A tryptophan on one of the target's helices is the most distinctive residue of this site, offering a broad aromatic face and a ring NH that can donate a hydrogen bond. The target is an ABC transporter ATPase from Corynebacterium doosanense, and the binder is a 72-residue minibinder with two helices and an acidic tail. All structures and effects on binding described here are computed predictions, not laboratory measurements.

Target sequence: MPVSTRSTETPEAPPAQAACFHVTDLIVSRKQSGPALTFDTAPGLTLLHHERENFATSLSLALAGRMRTASGTIALETAHGTYDTPRQRFPHVALAGAAEVDRLERLVPTEEIVREQIAWQQPAFRRAPRRALEDTRYTRWAEIMGLDIRPSAPPSDLPVLDRFRLRVVLGMIARPEADILVVDDLDQVKNAVARDQILAGLHRLSATLPVVASTVNSDDDGRATAVVTLLSGTEA

Starting binder: DIDSLIALIKLELLLKKILRQFRRFLRRREEEGGDDDDSDDDYQRFLKFLKNMFRDAYNKFWAQNFDDDDDD

Computed backbone of the complex, before any changes:
């Protein structure tokens, strides 16, 4: 059993979902120069360990149903069904860390960013919260990730660690009923100690739903439940 | 570019930015003596309009670019 009792501040969350990806003979784009990818993810935190981040983002987008692939299959297996196409997977996959998806506006107070995400996600007839960083839709995920920031602070005032944590939190606010979270490119956080703190947060989050994260770095502190090594002809 | 939803995702981000600017406008109007209930109604109508625009763009994008066959 992975670390179910290691944190005294872990919220009382539902059991981890068992959702996983089954990837078969996948060519992500016509420009892929490595072998077709075949792998499965596991419950908990799965790391996709590969040499180059370029294909990492395309793979993250494809897993998340945000990009078509050249060939092969991606199936998201959940307790409620299996979703084999990008359109079917799209609503069931939360995504964080993909710069084209979740770039933060540097000068906007964090509370406004969070309020906006809540307003966009919720039914249009509901009012957005005035104190968005006190709303449980934010605090639930922020506590898990270790994020504690002043509402008036814009992303430009935050350390890289907290900016990445915020992107994860915003991804979960955007898809609170997602079956799985895909996190693109942990290596955006260059400092190894900070990157380990992200992994620790993702490990805690994986008690709530499976998390799949890409990286070129090893999991030296054993945060992941599973590590999938991705073969690439261009990594040699 | 050719097989991704990047353009659609950028549209969503733009619409969120527009919504935020509208909320700031409504707050200034309230501070200048405007009615809070009118501003809330205006906000909700605009939010619904923007979400409908995005939904229509989303459905068109899938129909034109991704909604052919299930992947093999």
């Amino acid at each position: 059993m992975p670390v179910s009792t290691r944190s005294t501040e872990t919220p009382e969350a539902p059991p981890a979902q068992a959702a996983c990806f089954h990837v078969t003979d996948l060519i992500v784009s016509r420009k892929q120069s490595g072998p077709a990818l075949t792998f499965d993810t596991a419950p908990g935190l799965t790391l996709l360990h590969h040499e180059r981040e370029n294909f990492a983002t395309s793979l993250s987008l494809a897993l998340a149903g945000r990009m078509r692939t050249a060939s092969g299959t991606i199936a998201l297996e959940t307790a409620h069904g299996t979703y084999d196409t990008p359109r079917q997977r799209f609503p069931h996959v939360a995504l964080a860390g993909a710069a084209e998806v979740d770039r933060l506006e540097r000068l906007v107070p964090t509370e406004e960013i969070v309020r906006e995400q809540i307003a966009w996600q919720q039914p249009a007839f509901r009012r957005a919260p005035r104190r968005a960083l006190e709303d449980t839709r934010y605090t639930r995920w922020a506590e898990i990730m270790g994020l504690d920031i002043r509402p008036s602070a814009p992303p430009s005032d935050l350390p890289v660690l907290d900016r990445f944590r915020l992107r994860v939190v915003l991804g979960m606010i955007a898809r609170p009923e997602a079956d799985i979270l895909v996190v693109d490119d942990l290596d955006q956080v260059k400092n190894a100690v900070a990157r380990d703190q992200i992994l620790a947060g993702l490990h805690r989050l994986s008690a709530t739903l499976p998390v799949v994260a890409s990286t070129v770095n090893s999991d030296d502190d054993g945060r992941a439940t599973a590590v999938v090594t991705l073969l690439s002809g261009t990594e040699a | 570019d050719i097989d991704s939803l990047i353009a659609l995702i950028k549209l969503e981000l733009l619409l969120k930015k527009i919504l935020r600017q509208f909320r700031r406008f409504l707050r200034r109007r309230e501070e200048e003596g405007g009615d809070d209930d009118d501003s809330d109604d205006d906000y909700q109508r605009f939010l619904k309009f923007l979400k409908n625009m995005f939904r229509d763009a989303y459905n068109k994008f899938w129909a034109q670019n991704f909604d052919d066959d299930d992947d093999d």

Binder residues Glu12, Leu15, Lys16, Leu47, Leu50, Lys51 and Phe54 surround that tryptophan, the target's Trp120. Each mutant alters the binder and is compared with the working design, the best one so far.

## Mutant 1: D72H

Asp72 ends the binder's tail and has no lasting contact with the target. Replacing it with histidine is predicted to be harmless. His72 finds no partner either, which probably explains the indifference.

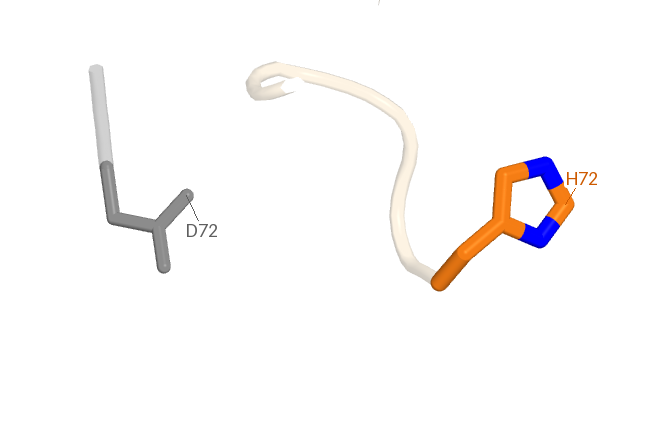
D72H, with no target residue near enough to draw; close-ups show the old side chain in gray, the new in orange and target residues in blue. Only one of the repeated predictions is pictured each time, with dashes for its possible hydrogen bonds; only those that persist from model to model count as bonds in the text.

## Mutant 2: D68W

Asp68, also in the tail and without a steady partner, becomes tryptophan. Predicted affinity decreases. The binder can no longer be placed with confidence, a result the old contacts do not explain.

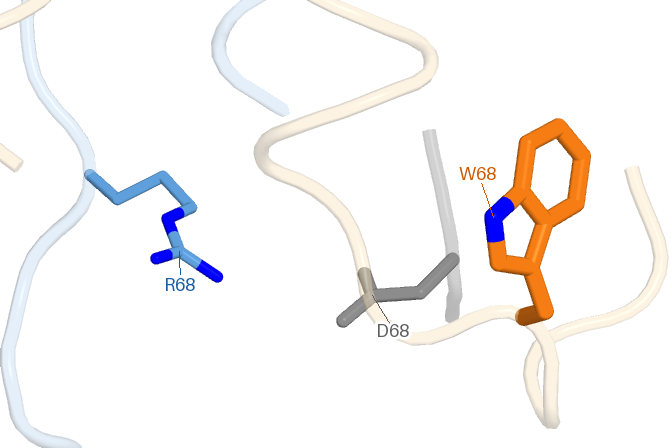
D68W beside the target's Arg68.

## Mutant 3: I2L

Ile2, at the start of helix 1, has no consistent target contact. Its isomer leucine scores about the same. Leu2 only grazes the target's Leu61. Elsewhere, the binder's Lys51 gains a hydrogen bond to the backbone of Ala119, while its Arg24 loses a salt bridge to Glu112.

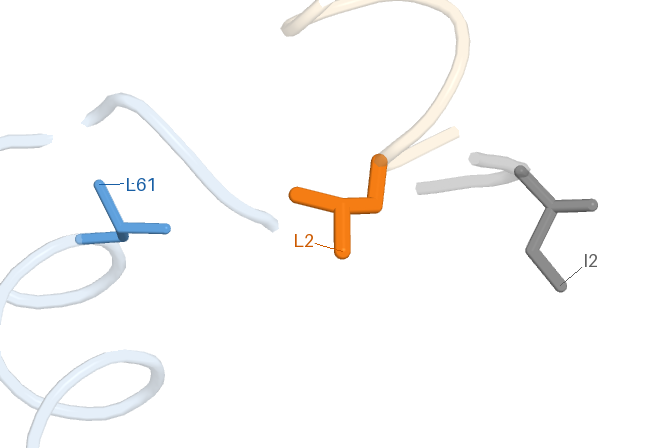
I2L beside the target's Leu61.

## Mutant 4: R27E

The binder's Arg27 lies near the target's Arg130, a like charge, and R27E reverses its sign. Predicted affinity is essentially unchanged. Glu27 forms no lasting salt bridge, and the original repulsion was perhaps weak.

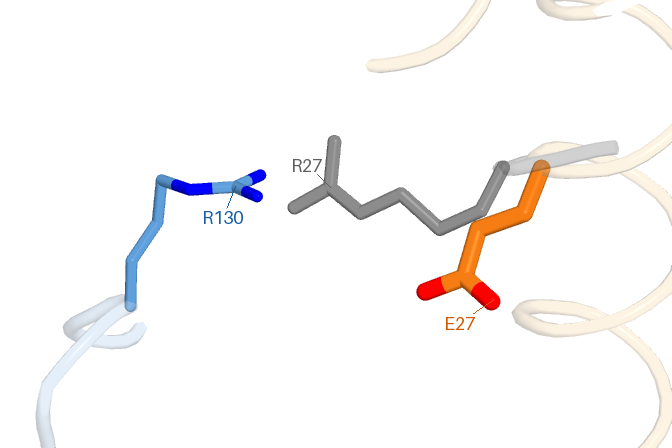
R27E and the target's Arg130.

## Mutant 5: I2K, R24Y, K51L, D72E

Ile2 and Asp72 lack steady contacts, while Arg24 pairs with the target's Glu112. Lys51 lies against Trp120 and hydrogen-bonds to the target backbone there and at Gln122. This mutant is far inferior by the score, and its placement is uncertain. Leucine cannot make lysine's side-chain hydrogen bonds, a plausible cost, but none of the four mutations can be blamed individually.

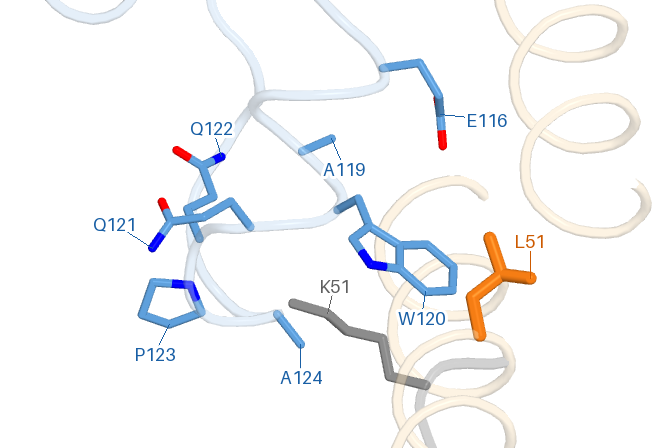
K51L with the target's Glu116 and the stretch from Ala119 to Ala124.

## Mutant 6: L5Y

Leu5, in helix 1, rests against the target's Arg66. Tyrosine here brings a large increase in predicted affinity. Tyr5 reaches Leu61 and Val101 as well as Arg66, to which it also hydrogen-bonds. A ring with a polar tip seems well suited to this mixture of hydrophobic and polar surface.

The mutant becomes the working design. In it, the binder's Ile2 also sits against the target's Leu61 and Met67.

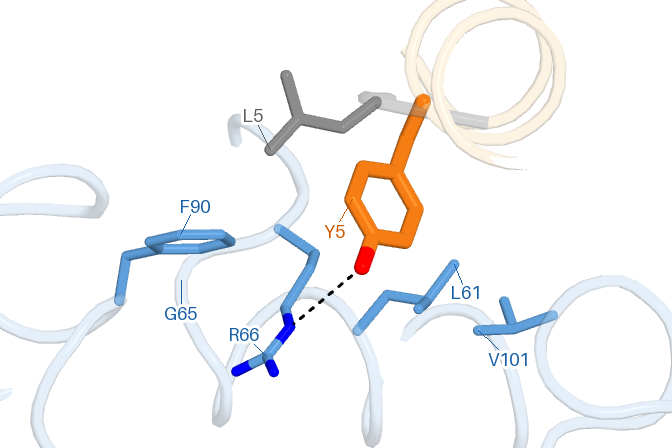
L5Y among the target's Leu61, Gly65, Arg66, Phe90 and Val101.

## Mutant 7: I2L, E12D, D36E, K51A

Ile2 contacts the target's Leu61 and Met67, and Asp36 skims its Arg130. Glu12 lies against Trp120 and hydrogen-bonds to it, while Lys51 bonds to the nearby target backbone. Together the mutations are expected to hurt badly, and no reliable binding position emerges. Shortening two side chains around Trp120 is a possible cause, though neither change is tested alone.

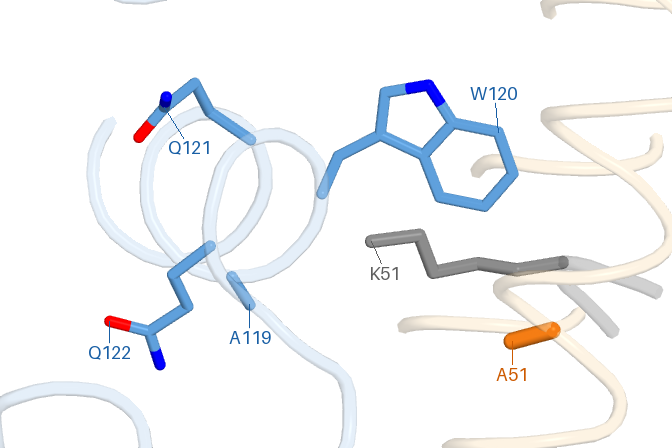
K51A beside the target's Ala119 to Gln122.

## Mutant 8: I2R, I9A, R24H, W62F

On the target, Ile2 meets Leu61 and Met67, Ile9 meets Val101, and Arg24 pairs with Glu112. The binder's Trp62 covers Pro86, Arg87 and Phe90. The combination is predicted to be neutral.

Arg2 hydrogen-bonds to the target's Ser58, Ala9 still reaches Val101, and His24 only brushes Glu112. Phe62 keeps Arg87 and Phe90. These positions appear tolerant, although gains and losses could be cancelling.

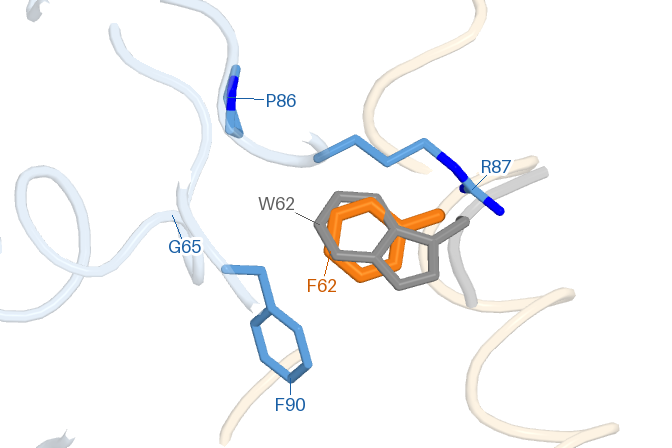
W62F with the target's Gly65, Pro86, Arg87 and Phe90.

## Mutant 9: I9L, R20G, L47A, N65Y

The binder's Arg20 forms salt bridges with the target's Glu105, Glu112 and Glu116. Ile9 touches Val101, Leu47 touches Ala119 and Trp120, and the backbone of Asn65 bonds to the target's Arg68. Predicted affinity falls sharply.

Leu9 and Tyr65 remain in contact, but Gly20 has no charge to offer and Ala47 no longer reaches the target. The binder shifts, pulling its Tyr5 away from Leu61 and Val101. Losing both a charged and a hydrophobic anchor is a likely explanation, and glycine may also weaken helix 1.

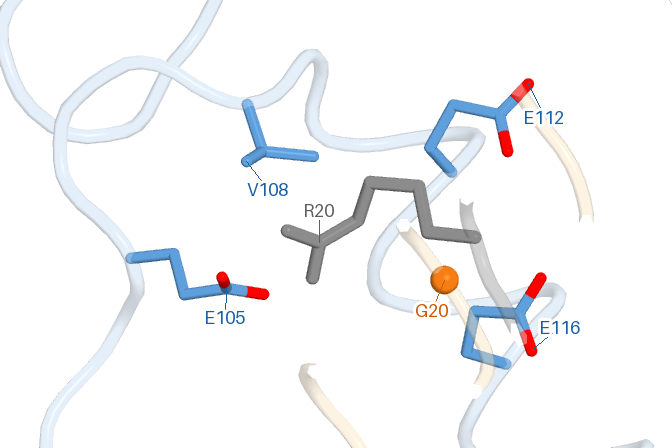
R20G facing the target's Glu105, Val108, Glu112 and Glu116.

## Mutant 10: D70A

Asp70 is another tail residue without a stable partner. Alanine is expected neither to help nor to hurt. It too stays clear of the target, suggesting that this charge contributes little.

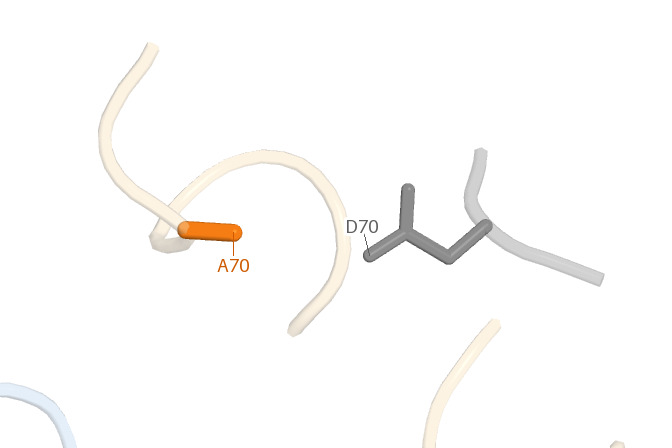
D70A, with no target residue close enough to appear.

## Mutant 11: I2F, F54E, F66A, D68L

Ile2 lies on the target's Leu61 and Met67, Phe54 on Trp120, and Phe66 on Arg68 and Pro86, while the binder's Asp68 is free. The set is predicted to be very harmful.

Phe2 and Ala66 lose hold of the target, Leu68 scarcely reaches it, and the binder's Tyr5 loses its hydrogen bond and its contacts with Leu61 and Val101. Glu54 does hydrogen-bond to Trp120, but this apparently cannot offset the lost hydrophobic packing.

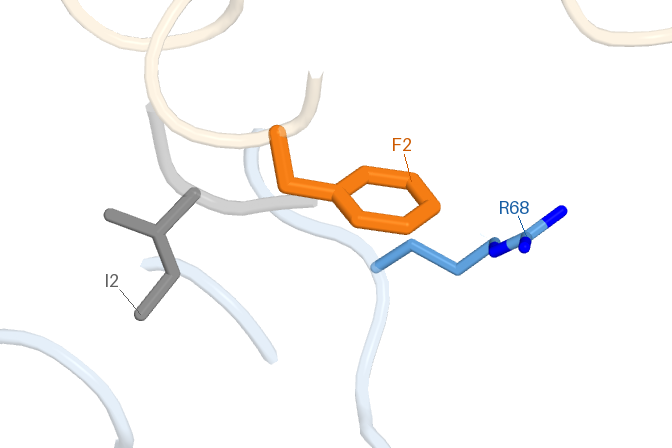
I2F, with the target's Arg68 drawn.

## Mutant 12: L13R, K51Q, Y58E, W62F

Leu13 touches the target's Glu105, and Lys51 bonds to the backbone of Trp120 and Gln122. Tyr58 and Trp62 both meet the target's Phe90, with Trp62 also on Pro86 and Arg87. The mutant is far superior by the score and becomes the working design.

Arg13 hydrogen-bonds to the target backbone at Glu100 and Val101, despite the nearby positive charge of Arg103. Gln51 keeps lysine's backbone partners and adds Ala119. Glu58 and Phe62 stay on Phe90, and the binder's Asn59 gains a hydrogen bond to Arg87. The added bonds plausibly explain the gain, but the credit belongs to the four mutations as a group.

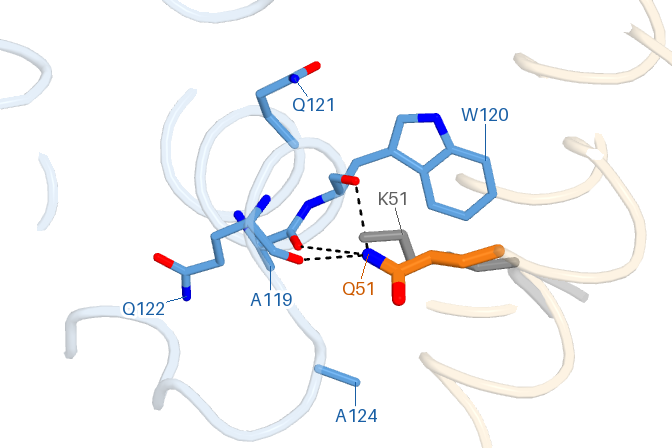
K51Q with the target's Ala119 to Gln122 and Ala124.

## Mutant 13: F62G

Phe62 lies against the target's Arg87 and Phe90. Removing its side chain is predicted to be harmful. Gly62 hardly reaches Arg87, and the binder's Asn59 loses its bond to that arginine, although new salt bridges appear elsewhere. Since tryptophan and phenylalanine both serve here, the patch probably favors an aromatic cover; glycine may also loosen helix 2.

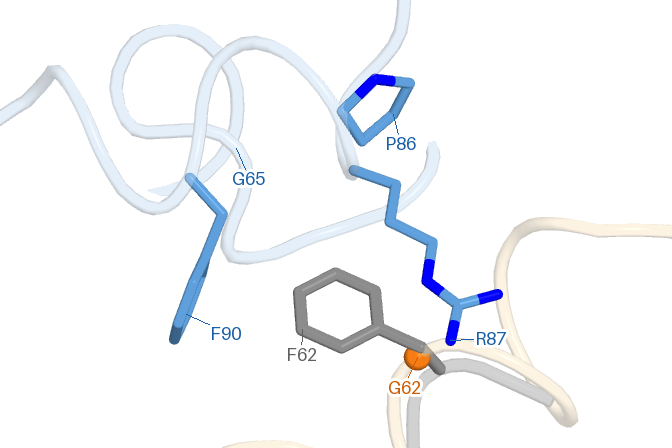
F62G opposite the target's Gly65, Pro86, Arg87 and Phe90.

## Mutant 14: K16L

Lys16 rests on the target's Trp120 and hydrogen-bonds to Gln117. With leucine, predicted affinity holds level. Leu16 gives up the bond but keeps the tryptophan contact, suggesting that the hydrocarbon part of lysine matters more here than its charged tip.

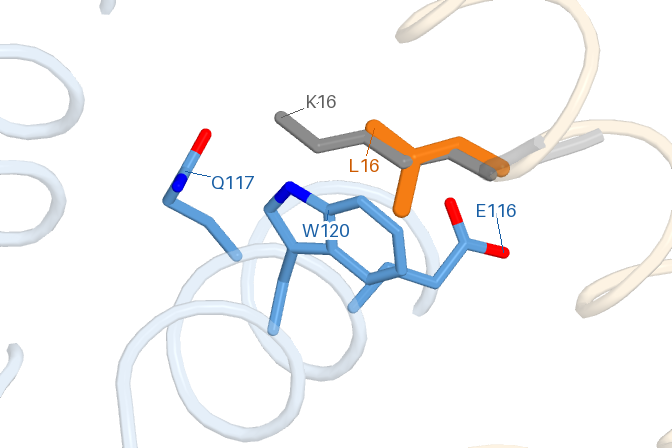
K16L near the target's Glu116, Gln117 and Trp120.

## Mutant 15: E12D, K48T, F61I, N65Y

Glu12 both lies against the target's Trp120 and bonds to it, and Lys48 touches Ala124. Phe61 and Asn65 only graze the target's Arg66 and Arg68, respectively. A large decrease in predicted affinity follows.

Asp12 keeps the hydrogen bond but loses the packing, Thr48 scarcely reaches Ala124, Ile61 makes no steady contact, and Tyr65 remains marginal. Shorter side chains may leave the surface around Trp120 poorly covered. E12D and N65Y each appeared in an earlier inferior mutant, but neither is ever isolated.

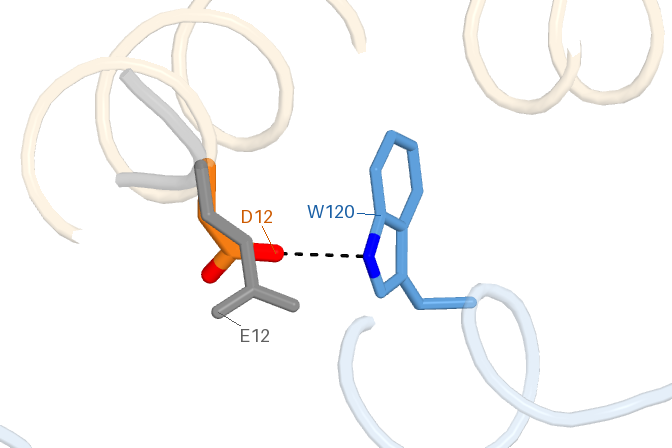
E12D beside the target's Trp120.

## Mutant 16: Y5E, R23D, K48Y, F66W

Tyr5 spans the target's Leu61, Arg66 and Val101, and Arg23 sits against the like-charged Arg115. Lys48 touches Ala124, while Phe66 meets Met67, Arg68 and Pro86. These mutations are expected to hurt.

Asp23 gains a salt bridge to Arg115, and Tyr48 and Trp66 keep their predecessors' contacts. Glu5, however, retains only a glancing contact with Arg66. Given the effect of L5Y alone, losing the tyrosine is the likeliest cause.

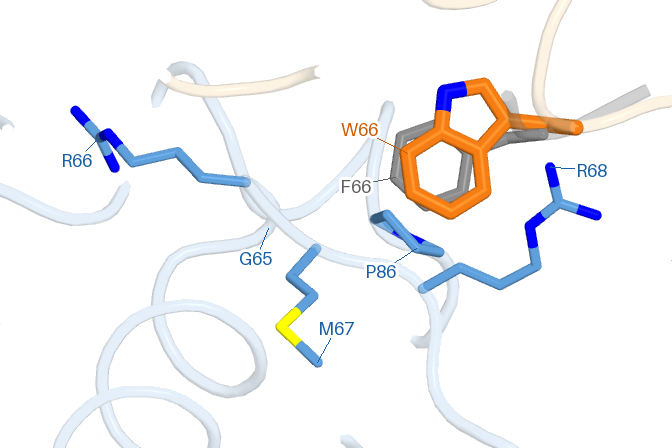
F66W with the target's Gly65, Arg66, Met67, Arg68 and Pro86.

## What the target asks of a binder

The best design overall is mutant 12, which carries L5Y, L13R, K51Q, Y58E and W62F. It is far superior to the start by the score, and its interface is predicted with confidence.

Final binder: DIDSYIALIKLERLLKKILRQFRRFLRRREEEGGDDDDSDDDYQRFLKFLQNMFRDAENKFFAQNFDDDDDD

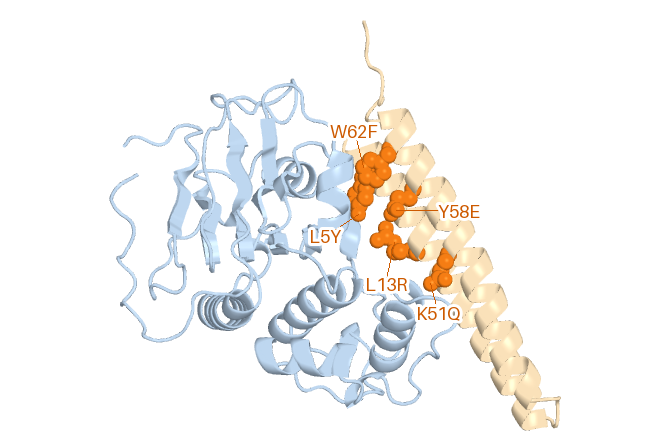
The final complex, with the target in pale blue, the binder in pale orange and side chains that differ from the start as orange spheres.

The predictions favor enclosing the target's Trp120 with hydrophobic side chains at binder positions 15, 47, 50 and 54, a glutamate at 12, and lysine or leucine at 16. Single mutations give the clearest support to tyrosine at 5, against the target's Leu61, Arg66 and Val101, and to an aromatic ring at 62, over its Arg87 and Phe90.

Combined mutations suggest keeping hydrogen-bond donors that reach the target backbone, as the binder's Arg13 and Gln51 do, along with Arg20 facing the target's glutamates and a large ring at binder position 66.

The predictions disfavor glycine at 62, tryptophan at 68, and combinations that trim the side chains around Trp120 or remove the rings at 5 or 66. Changing the charge at binder positions 27, 70 or 72 offers no predicted gain.